# Residue substitutions in a nanobody against a UPF0033 domain-containing protein

The target is a UPF0033 domain-containing protein from Alphaproteobacteria.

Target sequence: MTEKSVSLRGLKCPLPALKTRKLLAGLAAGDTLTIECTDPLAAIDIPNLLRETGDTLDSSAKDGGVLTFTIRKR

Starting nanobody binder, numbered sequentially along its chain: EVQLVESGGRLVRTGGSLRLSCAASGFTISTFIMGWFRQAPGKEREVVAAINPSGDLTWHADSVKGRFTISRDNAKNTVYLQMNSLKPEDTAVYYCAALSHDRRSDKAYYYWGQGTQVTVSS

Predicted structure:
Amino acid sequence: MTEKSVSLRGLKCPLPALKTRKLLAGLAAGDTLTIECTDPLAAIDIPNLLRETGDTLDSSAKDGGVLTFTIRKR
Amino acid sequence: EVQLVESGGRLVRTGGSLRLSCAASGFTISTFIMGWFRQAPGKEREVVAAINPSGDLTWHADSVKGRFTISRDNAKNTVYLQMNSLKPEDTAVYYCAALSHDRRSDKAYYYWGQGTQVTVSS
Repeated sequence: MTEKSVSLRGLKCPLPALKTRKLLAGLAAGDTLTIECTDPLAAIDIPNLLRETGDTLDSSAKDGGVLTFTIRKR
Repeated sequence: EVQLVESGGRLVRTGGSLRLSCAASGFTISTFIMGWFRQAPGKEREVVAAINPSGDLTWHADSVKGRFTISRDNAKNTVYLQMNSLKPEDTAVYYCAALSHDRRSDKAYYYWGQGTQVTVSS
């Protein structure tokens, strides 16, 4: 199982979601992706994307203006 | 032609309430993430609230959390911002914005209204 981390800091909505979708498309079932975002709209955009893809949001956190999402590929 | 038209901004006293509306034409908001932004004089535009297409996920900036509520009525092609317990710091031009998630294109879209002025007096 692959665990991948990617920084999407500085990107504005919808670019974090678009890039996350592409990253998830390259992963196998059970792999995890952790992303970092600074656009506050990612708090809506990323969960909305995952509903469409069926991938699971394992955790989310906010620290100092950075949103971190850990996603599991279905 | 794509248009977002905000309305409802006015002068209110501290502690007052206001409801902003944003009516969309030329496109259907039902597949868009919708947001409210504000810009005070001399400051950068900031996002204050956002809502997903189905309306069951919302986000509010810490500065307005518990006081402002974003909502949408997809049947009326309209988005709202209910503003309670208003403070002078809320004085700004408020803008409605739509963000498209076009899965067939990598292009990002923002559609913006012209804004509505909210002024909160002491």

All structures and binding effects described here are computed, not measured.

## Round 1: Asp106 to Ser

The binder's Asp106, in CDR3, forms a salt bridge with target Lys22. Relative to the starting design, Asp106 to Ser gives a roughly equivalent predicted binder, so the start remains the incumbent, or best design so far. Serine only grazes target Leu18, and binder Pro53 loses contact with target Asn48. The salt bridge appears to contribute little here.

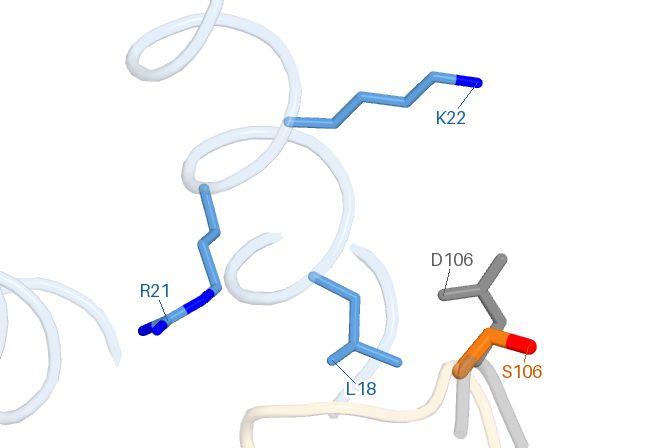
Asp106 to Ser, with the old side chain in gray, the new one in orange, and target Leu18, Arg21 and Lys22 in blue. Dashes in these pictures mark polar contacts in a single prediction; the text counts only contacts that most of the models share.

## Round 2: Ile51 to Val

Binder Ile51, in CDR2, makes only glancing contact with target Ile44. Upon its substitution by Val, the complex is predicted to form about as readily, and the incumbent stands. Valine is equally peripheral, which probably explains why the shorter side chain is tolerated. Binder Pro53 again leaves target Asn48.

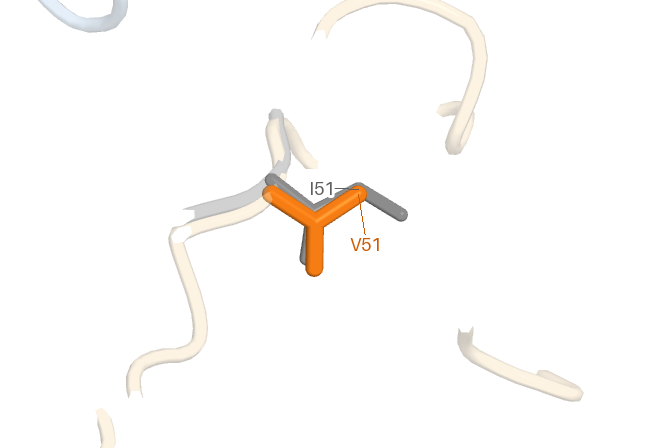
Ile51 to Val, with no target residue near enough to be drawn.

## Round 3: Arg103 to Leu

In the binder's CDR3, Arg103 has a backbone hydrogen bond with target Arg21 and lies against target Glu52, forming a salt bridge. When it comes to Arg103 to Leu, predicted binding stays about where it was, and arginine is retained. Leucine rests against target Leu18 and Arg21, while binder Pro53 parts from target Asn48. Nonpolar packing may roughly repay the lost polar interactions.

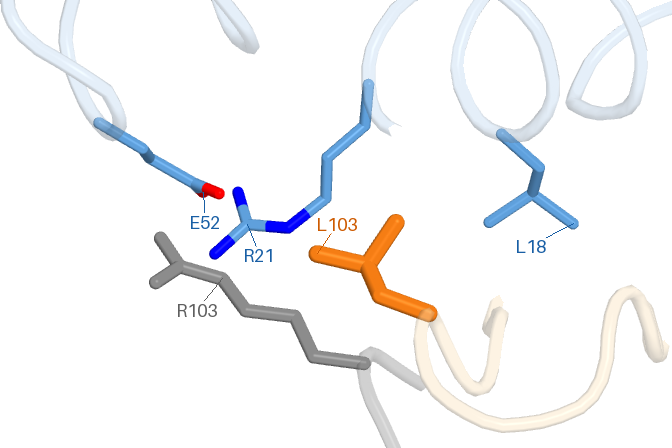
Arg103 to Leu beside target Leu18, Arg21 and Glu52.

## Round 4: Pro53 to Asn

Binder Pro53, in CDR2, sits against target Asn48. With Pro53 to Asn, the modelled complex seems about as tightly bound, leaving the incumbent unchanged. The new asparagine and its binder neighbour Asn52 both hydrogen-bond to Asn48. Such bonds replace bonds to water, so their net benefit may be small.

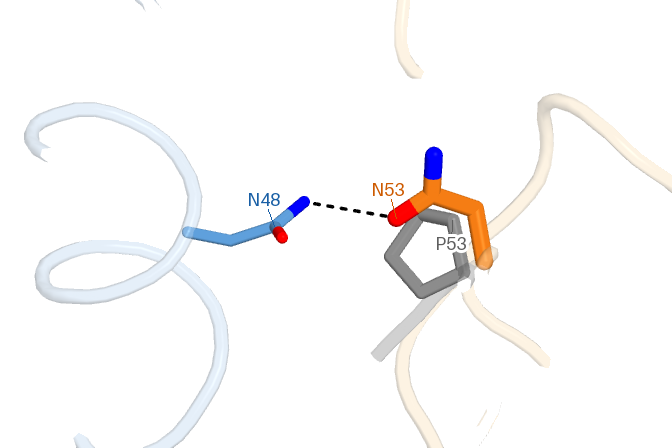
Pro53 to Asn beside target Asn48.

## Round 5: His101 to Tyr

Binder His101, in CDR3, contacts target Pro14 and Asp45, hydrogen-bonding to the latter. Relative to the incumbent, His101 to Tyr makes a far better predicted binder and is carried forward.

Tyrosine gives up Asp45 and lies against target Pro14, Leu15 and Leu18. Its larger ring plausibly covers this hydrophobic patch better. The surroundings also adjust: binder Ile33 trades target Ile44 for Cys13, and binder Asn52 engages target Ile44 and Asn48. Binder Pro53 loses its contact with Asn48, and binder Arg103 its backbone bond with target Arg21.

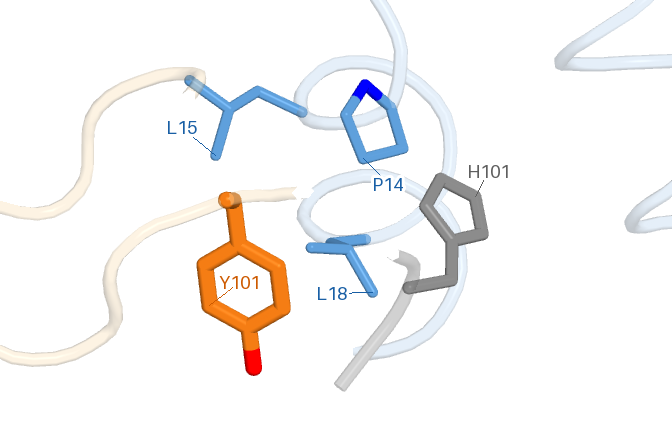
His101 to Tyr beside target Pro14, Leu15 and Leu18, with the old binder laid onto the new pose.

## Round 6: Leu99 to Phe and Tyr110 to Arg

The binder's CDR3 residues Leu99 and Tyr110 both touch target Cys13, and Tyr110 hydrogen-bonds to its backbone. Upon Leu99 to Phe together with Tyr110 to Arg, the complex is predicted to form more readily, and this design becomes the incumbent.

Phe99 spans target Cys13, Pro14 and Leu41. Arg110 rests on Pro14 and hydrogen-bonds to the backbone of target Lys12 and Cys13. Binder Ile33 returns from Cys13 to target Ile44, binder Val47 reaches target Pro40, and Pro53 regains target Asn48 as binder Asn52 withdraws. Broader aromatic packing and a better grip on the target loop could each help, but this round cannot separate them.

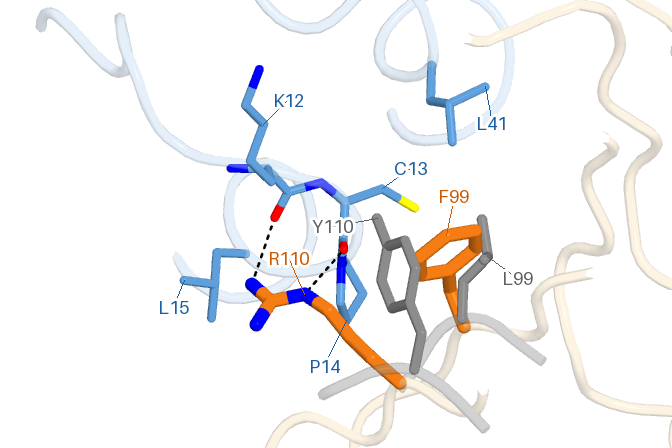
Leu99 to Phe and Tyr110 to Arg among target Lys12, Cys13, Pro14, Leu15 and Leu41.

## Round 7: Ser54 to Trp and Arg110 to Leu

Binder Ser54, in CDR2, hydrogen-bonds to target Arg51, while Arg110 holds the target loop from Lys12 to Pro14. When Ser54 to Trp is combined with Arg110 to Leu, predicted binding gets far worse, and neither is kept. Tryptophan leans on Arg51 without the hydrogen bond, leucine finds no stable target contact, and binder Phe99 loses Pro14. Leucine's inability to hydrogen-bond through its side chain is a likely cause, although tryptophan may contribute.

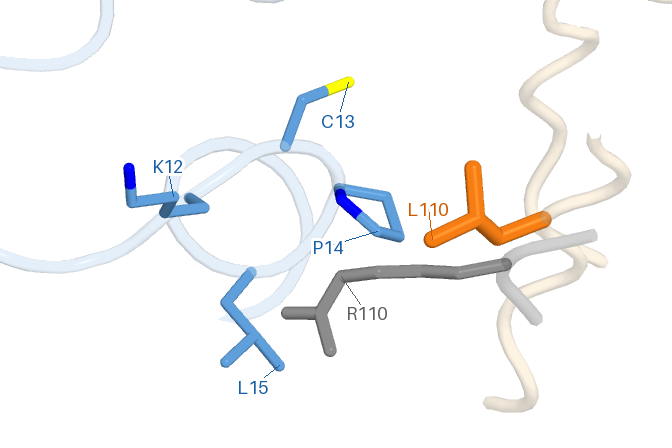
Arg110 to Leu beside target Lys12, Cys13, Pro14 and Leu15.

## Round 8: Tyr101 to Asn

In the incumbent, Tyr101 now lies against target Pro14, Ala17, Leu18 and Arg21. With Tyr101 to Asn, the modelled complex seems more loosely bound, so tyrosine stays. Asparagine hydrogen-bonds to Arg21 but reproduces none of the packing, suggesting that a small polar group cannot replace the ring's surface.

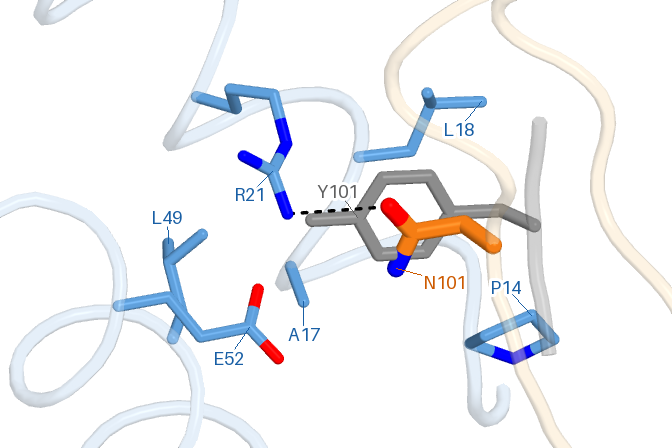
Tyr101 to Asn among target Pro14, Ala17, Leu18, Arg21, Leu49 and Glu52.

## Round 9: Tyr101 to His

The same binder tyrosine, spanning target Pro14, Ala17, Leu18 and Arg21, reverts to the starting residue. Relative to the incumbent, Tyr101 to His makes a poorer predicted binder and is not adopted. Histidine keeps Leu18 and Arg21 but misses Pro14 and Ala17. A smaller, more polar ring apparently covers too little of the patch, in agreement with round 5.

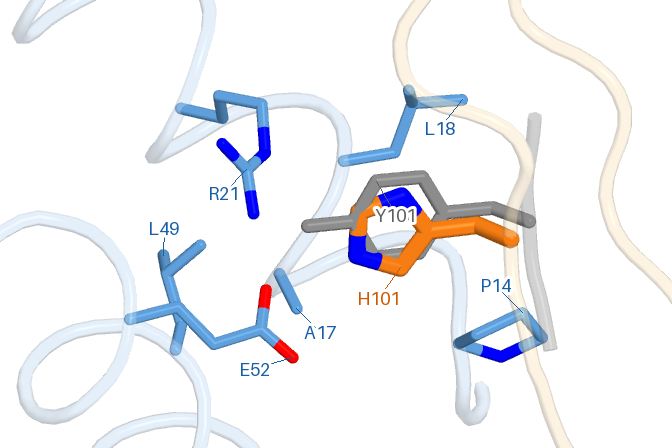
Tyr101 to His among target Pro14, Ala17, Leu18, Arg21, Leu49 and Glu52.

## Round 10: Ala50 to Arg

Binder Ala50, in CDR2, lightly brushes target Leu41 and Ile44. Upon Ala50 to Arg, the complex is predicted to form far less readily, and alanine remains. The variant cannot be placed reliably on the target, so no contacts explain the result. One possibility is that a long, charged side chain does not fit beside these hydrophobic residues.

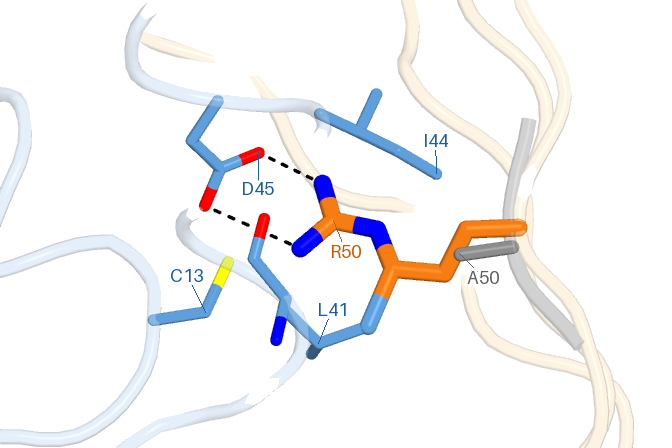
Ala50 to Arg with target Cys13, Leu41, Ile44 and Asp45.

## Round 11: Tyr109 to Thr and Arg110 to Lys

In the binder's CDR3, Tyr109 skims target Pro14, while Arg110 rests on it and bonds to the backbone of target Lys12 and Cys13. When it comes to Tyr109 to Thr with Arg110 to Lys, predicted binding gets far worse, and the incumbent stands. Threonine remains marginal, and lysine keeps only the bond to Cys13. Positive charge alone may be no substitute for arginine's broad guanidinium group, though an effect of Thr109 cannot be excluded.

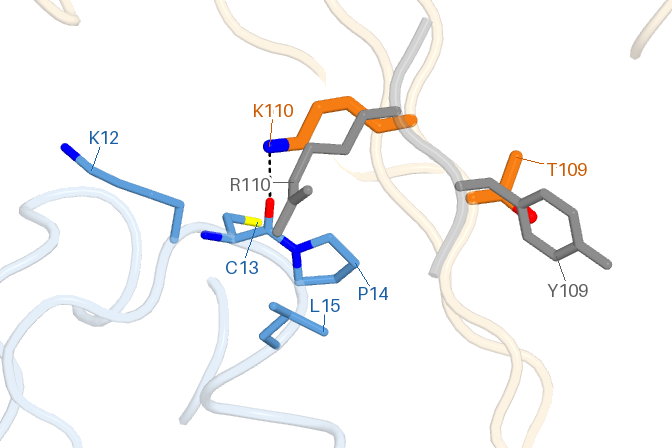
Tyr109 to Thr and Arg110 to Lys beside target Lys12, Cys13, Pro14 and Leu15.

## Round 12: Pro53 to Tyr and Phe99 to Asp

Binder Pro53 touches target Asn48, and binder Phe99 covers target Cys13, Pro14 and Leu41. With Pro53 to Tyr and Phe99 to Asp, the modelled complex seems far more loosely bound, and both are discarded.

Tyr53 scarcely reaches target Asp45 and Asn48. Asp99 retains only Cys13 and sits near the like charge of target Asp39. The binder shifts, gaining contacts with target Leu41, Ala43 and Ile44, while its Tyr101 loses target Ala17 and Arg21 and its Ser54 releases target Arg51. Repulsion and lost aromatic packing are plausible causes, but neither substitution is tested alone.

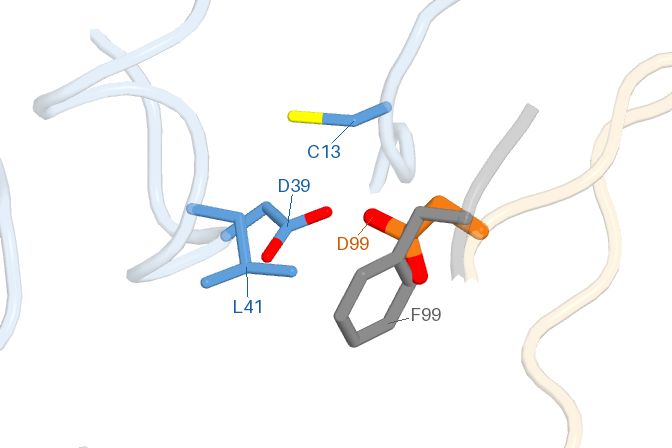
Phe99 to Asp beside target Cys13, Asp39 and Leu41, with the old binder laid onto the new pose.

## Round 13: Ile51 to Met and Asn52 to His

In the binder's CDR2, Ile51 grazes target Ile44, and Asn52 is only just in reach of target Ile44, Asn48 and Arg51. Relative to the incumbent, Ile51 to Met with Asn52 to His makes a far poorer predicted binder, and neither is retained. Methionine stays peripheral, whereas histidine presses against Ile44, Asn48 and Arg51 and hydrogen-bonds to Asn48. Binder Phe37 gains target Leu41, and binder Leu57 loses target Pro47. These seemingly richer contacts do not explain the decline.

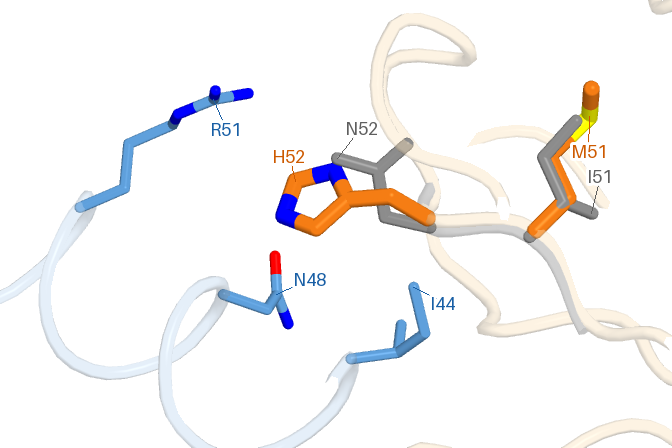
Ile51 to Met and Asn52 to His beside target Ile44, Asn48 and Arg51.

## Round 14: Ile33 to His

Binder Ile33, in CDR1, lies against target Ile44 and Asp45. Upon Ile33 to His, the complex is predicted to form far less readily, so isoleucine stays. Histidine touches target Ile44 and Asn48 and hydrogen-bonds to Asp45. Binder Ala50, Asn52 and Leu57 gain contacts, but Pro53, Ser54 and Trp59 lose theirs with target Asn48, Arg51 and Ile44, respectively. A polar ring may disturb the hydrophobic fit around Ile44 by more than its hydrogen bond repays.

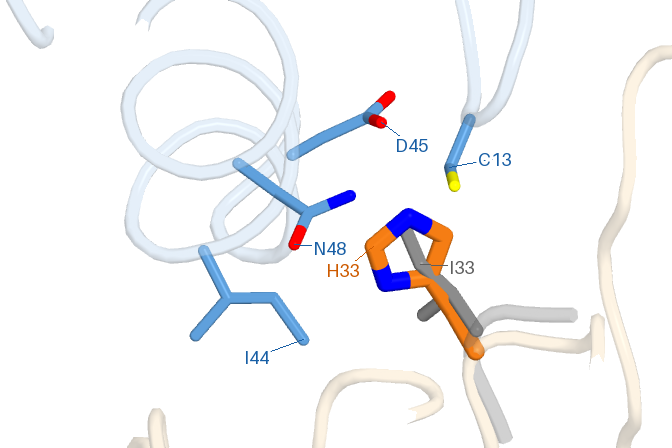
Ile33 to His among target Cys13, Ile44, Asp45 and Asn48.

## Round 15: Asp102 to His

Binder Asp102, in CDR3, has no persistent contact with the target. When it changes to His, predicted binding stays about where it was, and aspartate is kept. Histidine likewise finds no lasting partner, which probably explains the indifference to size and charge.

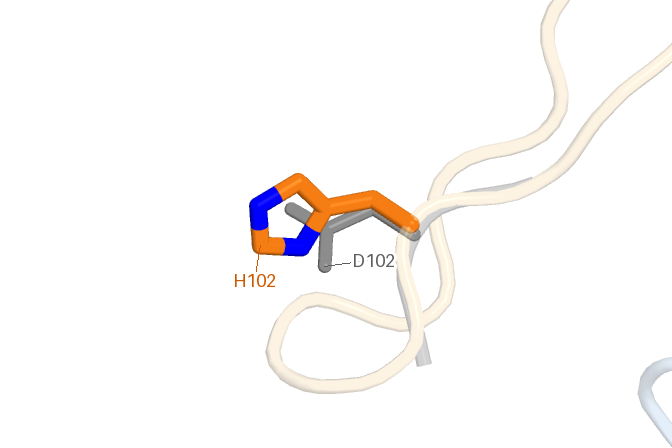
Asp102 to His, with no target residue near enough to be drawn.

## Round 16: Arg110 to Gln

Binder Arg110 lies on target Pro14 and bonds to the backbone of target Lys12 and Cys13. With Arg110 to Gln alone, the modelled complex seems far more loosely bound, and arginine remains. Glutamine keeps only the bond to Cys13, and binder Phe99 and Tyr101 both lose Pro14. This isolates the importance of Arg110 and suggests that its hold on the loop also seats the aromatic rings.

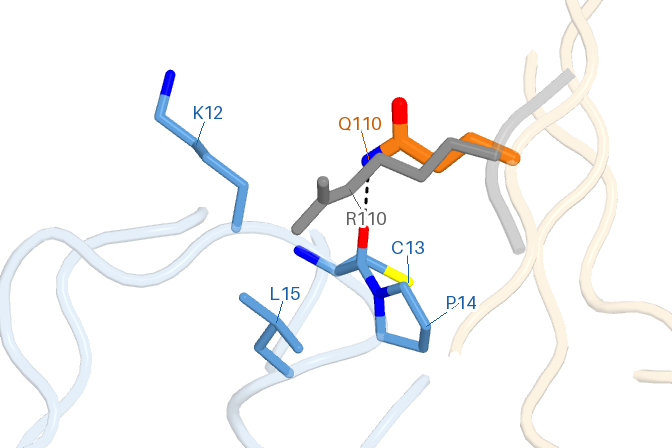
Arg110 to Gln beside target Lys12, Cys13, Pro14 and Leu15.

## Round 17: Arg103 to Leu

Binder Arg103 now lacks its original salt bridge with target Glu52 and lies against target Arg21, another positive residue. Relative to the incumbent, Arg103 to Leu makes a better predicted binder and is carried forward. Leucine settles against target Arg21 and Lys22. Binder Asn52 gains contact with target Asn48, while binder Asp106 loses its packing against Lys22 but still forms the salt bridge.

The same substitution has little effect in round 3, where it sacrifices favorable interactions. Here it probably relieves repulsion while covering the nonpolar stems of the target's basic side chains.

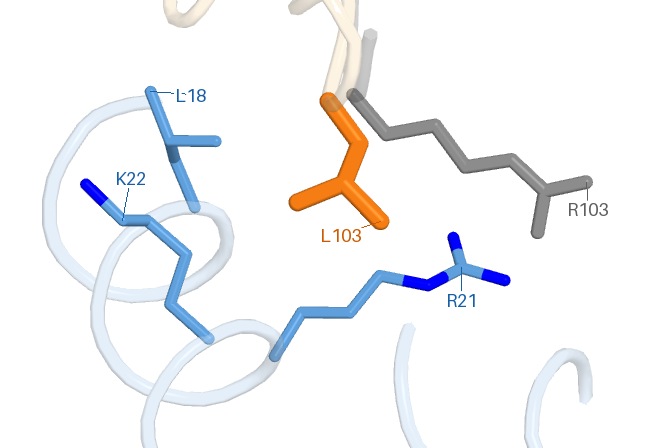
Arg103 to Leu beside target Leu18, Arg21 and Lys22.

## The final design and what the target wants

The best design carries Leu99 to Phe, His101 to Tyr, Arg103 to Leu and Tyr110 to Arg, all in CDR3. It is predicted to bind far better than the start, and its interface is modelled with confidence.

Final sequence: EVQLVESGGRLVRTGGSLRLSCAASGFTISTFIMGWFRQAPGKEREVVAAINPSGDLTWHADSVKGRFTISRDNAKNTVYLQMNSLKPEDTAVYYCAAFSYDLRSDKAYRYWGQGTQVTVSS

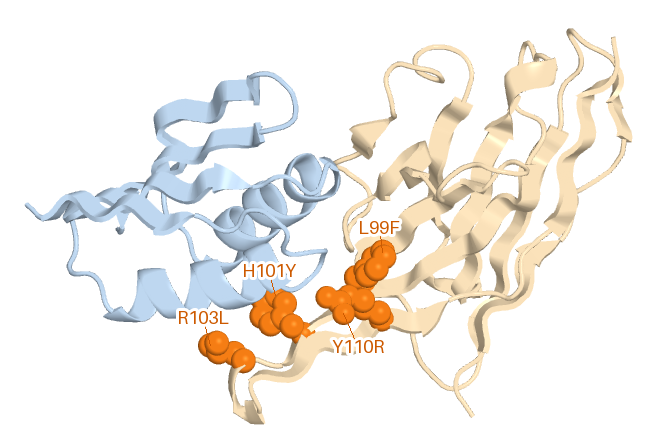
The whole final complex, with the target in pale blue, the binder in pale orange, and side chains that differ from the start as orange spheres.

The predictions favor a CDR3 gathered around target Pro14. Binder position 110 prefers arginine, which bonds to the backbone of target Lys12 and Cys13. Position 101 prefers tyrosine, large enough to span target Pro14, Ala17, Leu18 and Arg21. Phenylalanine at 99 links the target loop to Leu41, although its separate contribution is untested. With these in place, leucine suits position 103 better than arginine.

Outside CDR3, the favored design keeps binder Ile33, Val47, Leu57 and Trp59 as a largely nonpolar surface against the target helix from Pro40 to Pro47. Binder Asn52 and Pro53 meet target Asn48, and binder Asp56 pairs with target Arg51. Binder positions 51, 53, 102 and 106 tolerate the single substitutions tried.

The predictions disfavor smaller polar residues at binder positions 101 and 110, histidine at 33, arginine at 50 and, probably, like charges beside target Arg21 or Asp39. They favor preserving hydrophobic fit and the hold on the target's loop backbone over adding hydrogen bonds at their expense.